The binder, a nanobody, covers a surface of loops and short strand segments on an acyltransferase from Bacteroidota, where exposed backbone lies among charged, polar and small hydrophobic side chains. Every structure and outcome here is computed, so nothing said about binding has been measured.

The target, possibly one domain of the enzyme: MPYVMVASGGQFIIGKNFSMHNGIKGNPIGSYNKCTFFVDKGARLTIGDHVGISQAALICHHSITIGNDVKIGGGVRIYDTDFHSLDAAIRAGKDDILHKAKAPVVIGNNAFIGAFSIILKGVTIGQNSIIGAGSVVTRSVPDNQIWAGNPAKFIKEA

The starting nanobody: QVQLVESGGGSVQAGGSLRLSCAASGYTRSIDLMGWFRQAPGKEREGVAALRRAVNEPYYADSVKGRFTVSLDNAKNTVYLQMNSLKPEDTALYYCAAQLMRRSAGDVGKDPIYWGQGTQVTVSA

Predicted complex (target, then binder):
Amino acid sequence: MPYVMVASGGQFIIGKNFSMHNGIKGNPIGSYNKCTFFVDKGARLTIGDHVGISQAALICHHSITIGNDVKIGGGVRIYDTDFHSLDAAIRAGKDDILHKAKAPVVIGNNAFIGAFSIILKGVTIGQNSIIGAGSVVTRSVPDNQIWAGNPAKFIKEA
Amino acid sequence: QVQLVESGGGSVQAGGSLRLSCAASGYTRSIDLMGWFRQAPGKEREGVAALRRAVNEPYYADSVKGRFTVSLDNAKNTVYLQMNSLKPEDTALYYCAAQLMRRSAGDVGKDPIYWGQGTQVTVSA
């Protein structure tokens, strides 16, 4: 079973034929990663049709939109927020939460997100694009491209 | 650098239909949103319909829901606005707009919006 938290006024919408894997493959007992879906107050997490997700975390404080026919590899993290202010003085004070940045994340139709990749706030992954495993995606990725690395950079046309 | 060219405007009687087209050229693979705005004489420009290209997700203003349909032909980089059951209050200059994907997760800069030249729609009573 995944961990799911939807705060007041949050929306979590899943399309048809959603496939999900939780825990360590072939070992359901003991230490394992569950899929985590967190939707903050008033935020919107949308998953399209024919999406497969394994042991991933989607942390939604604004909006995360996953298109149709998307594959998300094990251990992927998708965050639409910095969680904290980037200003050290503000982060140390009582107003930190008021200044955390949020920006929508979009994973385009037919995208493939390789295992253990991190998708940061404000990133759009274009249609049919592929993120190599272990990548940190800090910039939006145009359609039909393969990107990889930390930070992820263009590798080749898909 | 994106160029937008609208077509399909014209005059029609109330209850009629028109189909607007907007062809995008240039750096189109990074377009996030494509859509339509309109401006009637003496009024501010308002959003009509938009489509998030990467997920083909449409958006509509309340005033046009059920009457207008936005759609996209990805192969032609062309967005369409099918306008049915037109009313005199739909009379306006209709602009195509495109907004690029955000360049960086940590970038606080503004993403540019590209505008077409506009195409006139006139609906007579």

Numbering runs sequentially along each chain, without an antibody scheme. Replaced residues are always the binder's, and the partners they touch are the target's. Each candidate is built on and compared with the baseline, the best design so far.

## Candidate 1

What happens with threonine in place of Arg53 and tryptophan in place of Val55? In CDR2, Arg53 forms a salt bridge with target Asp143, while Val55 rests against Thr65, Gly67 and Val106.

The pair is predicted to diminish binding sharply, and no reliable pose emerges. Lost charge pairing or crowding by the large ring could be responsible.

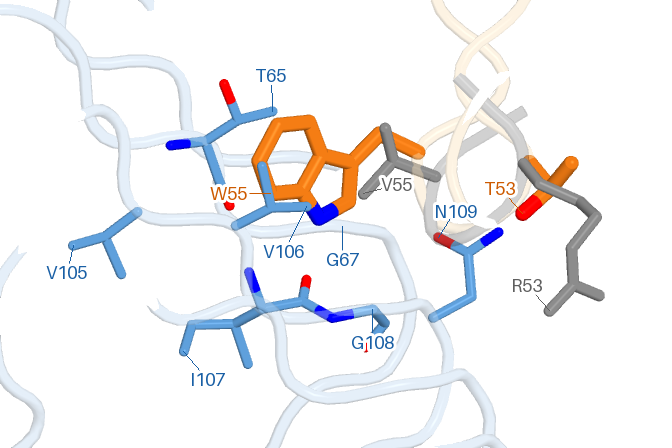
Trp55 and Thr53, overlaid on the baseline's pose near target Thr65, Gly67 and Val106, with old side chains gray, new ones orange and target residues blue. Only one of the repeated predictions is pictured each time, with dashes for its possible hydrogen bonds; the text goes by what most predictions agree on, which may be fewer bonds.

## Candidate 2

How does the binder fare with glutamine in place of Asp32, valine in place of Asn56 and threonine in place of Ser104? The originals only graze the target: Asp32 at Thr124, Asn56 at Asn109, and Ser104 at Thr138 and Arg139.

It underperforms badly in silico, with an uncertain placement. Such light contacts do not explain the loss.

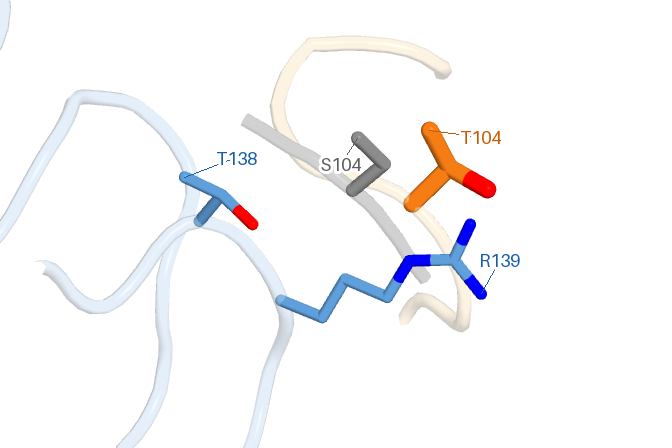
Threonine in place of Ser104, beside target Thr138 and Arg139.

## Candidate 3

What follows from methionine in place of Arg52 and asparagine in place of Arg102? Arg52 leans on target Val106. In CDR3, Arg102 lies against Gly122 and hydrogen-bonds through its backbone to Ser140.

These replacements are expected to reduce affinity greatly, and the model finds no convincing complex. Both arginines may supply useful packing, but their roles cannot be separated here.

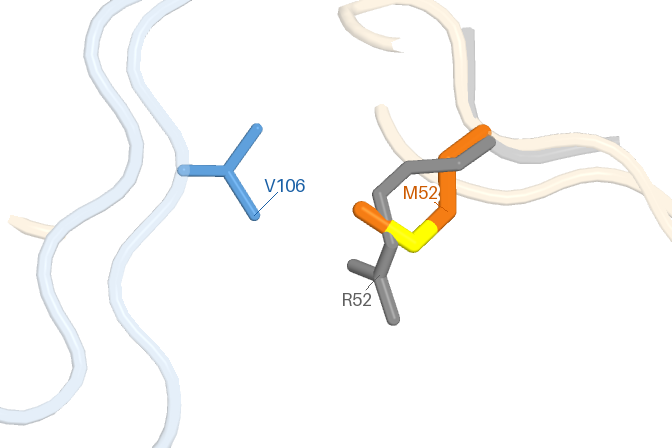
Methionine in place of Arg52, overlaid on the baseline's pose beside target Val106.

## Candidate 4

What does glutamine in place of Ser104 do alone? The serine brushes target Thr138 and Arg139.

Predicted binding is essentially unchanged, and the baseline stays. Gln104 packs against Arg139, but binder Ala105 loses its backbone hydrogen bond to Lys121, so gain and loss may cancel.

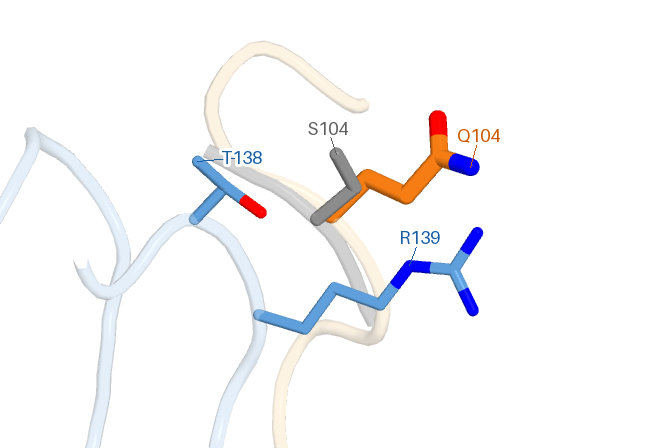
Glutamine in place of Ser104, with target Thr138 and Arg139.

## Candidate 5

What about lysine in place of Arg29, tyrosine in place of Arg52 and methionine in place of Glu57? In CDR1, Arg29 packs against target Asp143, shares a backbone hydrogen bond with it and pairs with Glu157. Arg52 touches Val106, and Glu57 forms a salt bridge with Arg44.

This candidate underperforms in silico. Tyr52 still meets Val106 and Met57 reaches Gly67, but Lys29 makes no lasting contact. Losing both salt bridges probably outweighs new contacts elsewhere, such as binder Asp32 with Thr124.

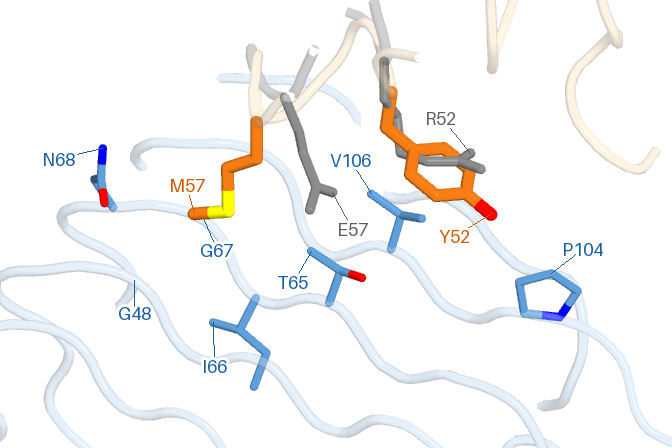
Met57 and Tyr52, near target Thr65, Gly67 and Val106.

## Candidate 6

How does CDR3 respond to serine in place of Arg102, tyrosine in place of Arg103 and glutamate in place of Ser104? Arg102 contacts target Gly122 and Ser140, while the other two skim the stretch around Arg139.

The set is expected to reduce affinity. Ser102 keeps the Ser140 bond without the Gly122 packing, and Tyr103 and Glu104 remain marginal. Binder Ala105 loses its backbone bonds to Lys121 and Thr138, suggesting that the loop shifts.

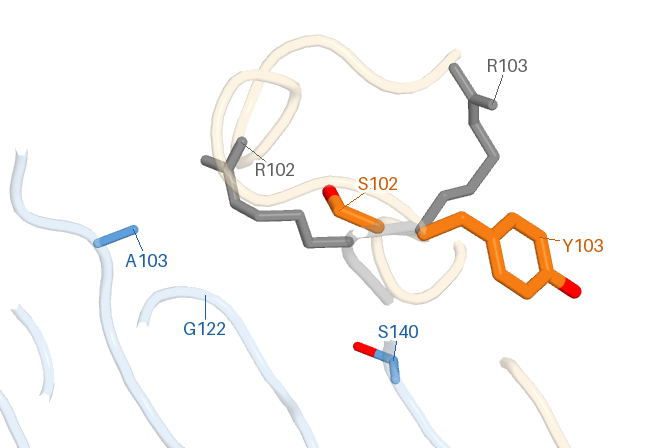
Ser102 and Tyr103, with target Ala103, Gly122 and Ser140.

## Candidate 7

What comes of aspartate in place of Arg29, valine in place of Ala54 and valine in place of Met101? Arg29 engages target Asp143 and Glu157, Ala54 bonds backbone to backbone with Asn109, and Met101 lies across Thr124, Ser140 and Pro142.

A steep fall in binding is predicted, with no dependable pose. Asp29 would bring negative charge toward two acidic residues, though either valine could also fit poorly.

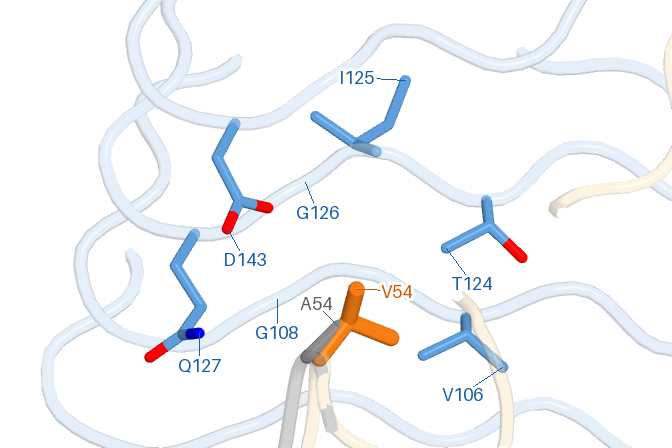
Valine in place of Ala54, overlaid on the baseline's pose near target Val106, Gly108 and Gly126.

## Candidate 8

What is the effect of serine in place of Ala105? The alanine packs against target Lys121, and its backbone hydrogen-bonds to Lys121 and Thr138.

The replacement is predicted to boost binding and enters the baseline. Ser105 keeps both bonds, adds one from its hydroxyl to the Lys121 backbone, and packs against Thr138. Binder Arg103 also gains a backbone bond with Ser140. A small polar group seems to suit this exposed backbone and steady the loop.

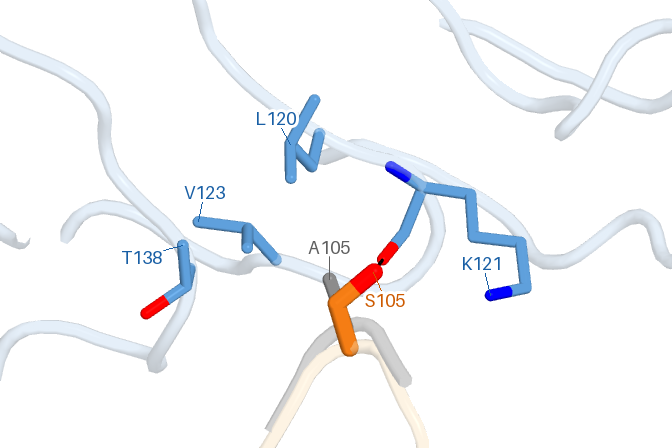
Serine in place of Ala105, among target Leu120, Lys121 and Thr138.

## Candidate 9

What changes with glycine in place of Arg102? The arginine rests on target Gly122 and bonds through its backbone to Ser140.

Glycine is expected to reduce affinity. The Ser140 bond survives, but the Gly122 packing disappears, as do the hydrogen bonds just gained by binder Arg103 and Ser105. The long side chain probably both covers the target and supports the loop.

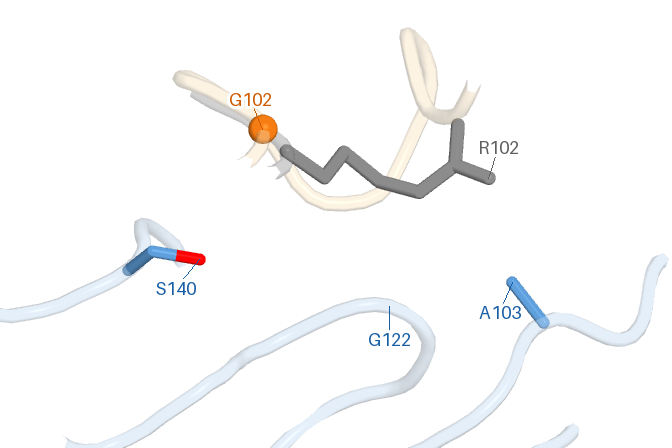
Glycine in place of Arg102, near target Gly122 and Ser140.

## Candidate 10

How does phenylalanine in place of Met101 fare? The methionine spans target Thr124, Ser140 and Pro142.

It underperforms by a wide margin in silico. Phe101 still touches Thr124 and Ser140 but trades Pro142 for Val141, and binder Arg29 loses hydrogen bonds to the backbone of Asp143 and Asn144. A rigid ring may follow this surface less well than a flexible chain.

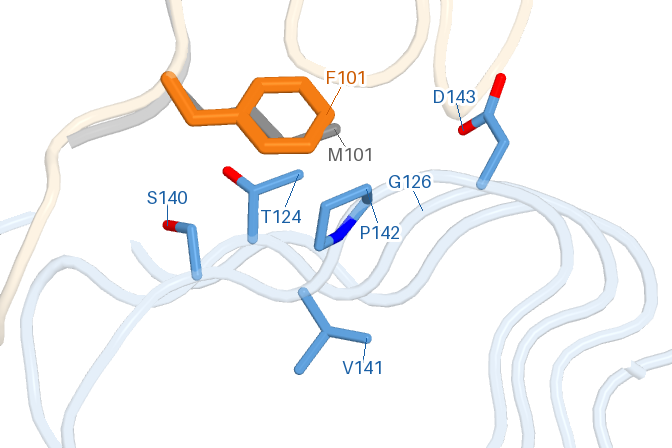
Phenylalanine in place of Met101, with target Thr124, Ser140, Val141 and Pro142.

## Candidate 11

What results from isoleucine in place of Arg29? In this baseline, the arginine packs against target Asp143, bonds to the backbone of Asp143 and Asn144, and pairs with Glu157.

Isoleucine is predicted to diminish binding severely. It holds no stable contact, and binder Val55 and Met101 lose packing on Val106 and Pro142, respectively. A branched hydrocarbon appears ill suited to this polar patch.

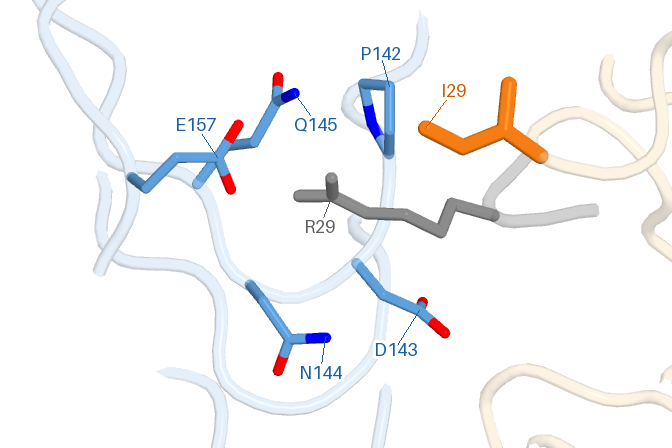
Isoleucine in place of Arg29, near target Asp143, Asn144 and Glu157.

## Candidate 12

What about asparagine in place of Arg29 and aspartate in place of Arg103? Arg29 engages target Asp143, Asn144 and Glu157. Arg103 shares a backbone bond with Ser140 and sits near the like-charged Arg139.

Together they are expected to reduce affinity. Asn29 keeps the Asp143 backbone bond but cannot form the salt bridge. Asp103 packs against Arg139 and loses Ser140, while binder Ser104 takes over Ser105's backbone bonds to Lys121 and Thr138. This slip of the loop may cost more than removing the repulsion gains.

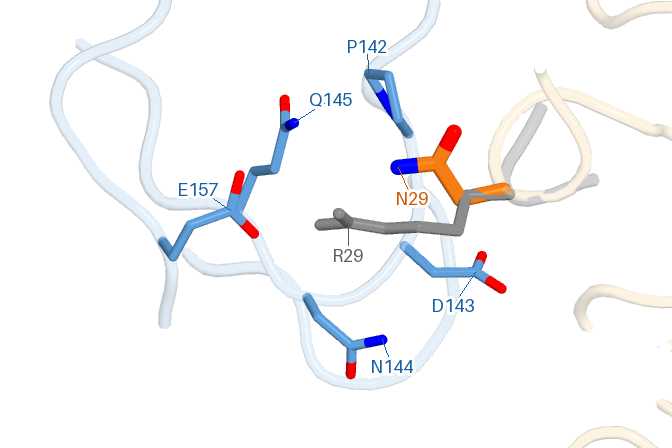
Asparagine in place of Arg29, near target Pro142, Asp143 and Glu157.

## Candidate 13

What happens with lysine in place of Arg53 and tyrosine in place of Gly106? Arg53 pairs with target Asp143, and Gly106 hardly reaches Lys121.

This candidate outperforms the baseline in silico and succeeds it. Lys53 preserves the salt bridge and adds a backbone bond to Gln127. Tyr106 settles against Leu86 and Leu120, and binder Ser105 engages Lys121 more fully, although Val55 leaves Val106. Covering two leucines with a ring is a plausible source of the gain, but neither replacement is tested alone.

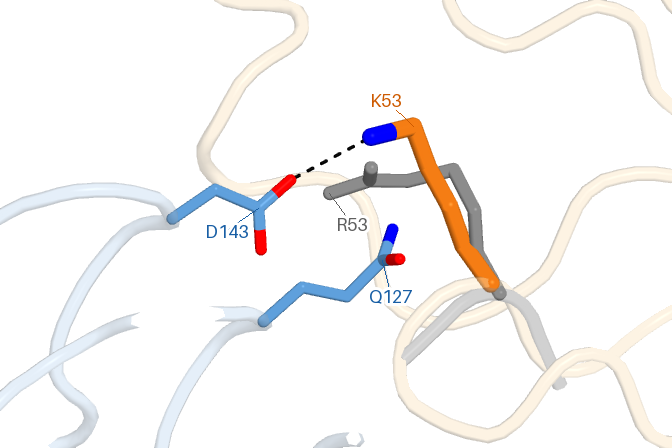
Lysine in place of Arg53, with target Gln127 and Asp143.

## Candidate 14

What follows from asparagine in place of Arg29, leucine in place of Val108 and proline in place of Asp111? Arg29 contacts target Asp143, Asn144 and Glu157, while the two CDR3 residues have no consistent partner.

The trio is expected to enhance affinity and is carried forward. Asn29 retains its packing and backbone bond with Asp143, Leu108 grazes Ala101, Ala103 and Lys121, and Pro111 stays clear of the target. Binder Arg102 no longer sits close to the positive Lys121. That relief, or a stiffer loop from proline, might help, but the contacts do not settle it.

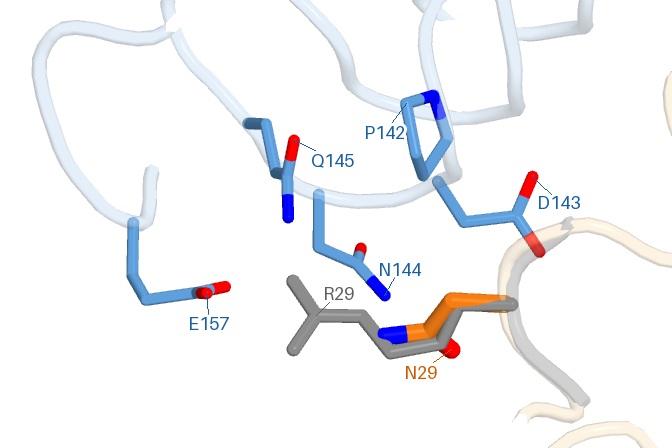
Asparagine in place of Arg29, beside target Asp143, Asn144 and Glu157.

## Candidate 15

How do glutamate in place of Val55 and serine in place of Arg102 fare? Val55 sits on target Thr65 and Gly67, and Arg102 contacts Gly122 and Ser140.

The pair is predicted to diminish binding drastically, leaving no trustworthy pose. Glutamate may bury a charge where valine fits snugly, and serine is probably too short to cover Gly122.

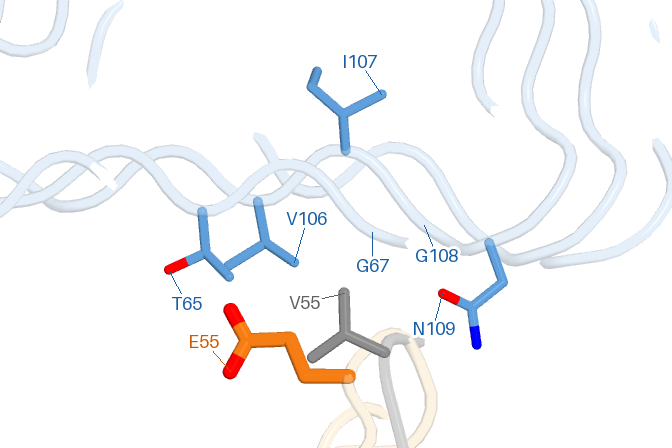
Glutamate in place of Val55, overlaid on the baseline's pose near target Thr65, Gly67 and Val106.

## What the target wants

Candidate 14 is the best design overall. It carries Asn29, Lys53, Ser105, Tyr106, Leu108 and Pro111, has a confidently modelled interface, and far outperforms the starting nanobody in silico.

Its sequence: QVQLVESGGGSVQAGGSLRLSCAASGYTNSIDLMGWFRQAPGKEREGVAALRKAVNEPYYADSVKGRFTVSLDNAKNTVYLQMNSLKPEDTALYYCAAQLMRRSSYDLGKPPIYWGQGTQVTVSA

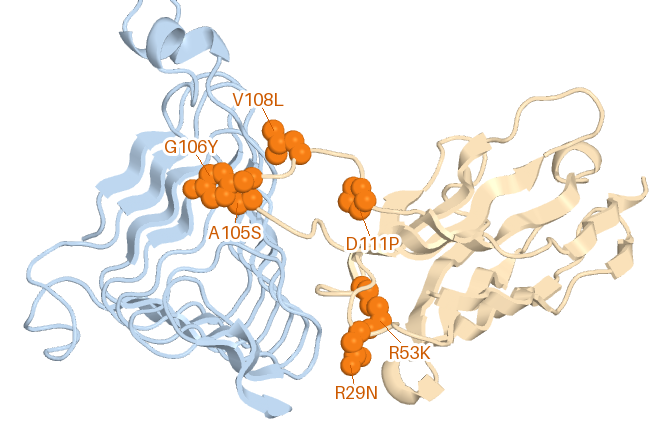
The final complex, with the target pale blue, the binder pale orange and side chains that differ from the start as orange spheres.

The predictions favor a CDR3 that hydrogen-bonds through its backbone to target Lys121, Thr138 and Ser140. The clearest side-chain preferences are flexible methionine at binder position 101, long arginine at 102 and small, polar serine at 105. An aromatic ring at 106 over the target's leucines also looks useful, though it is never isolated.

Elsewhere, the favored design keeps a positive charge at binder position 53 for target Asp143, compact Ala54 and Val55, Arg52 against Val106, and framework Asn74 bonded to Gln127. Position 29 appears to need a polar residue that preserves the backbone bond with Asp143, as arginine and asparagine do; the Glu157 salt bridge is dispensable in the final design.

The predictions argue against isoleucine at binder position 29, phenylalanine at 101, shortening 102, and changes that pull CDR3 off its backbone partners. Bulk or charge at 55 is also suspect, although that evidence comes only from combined replacements.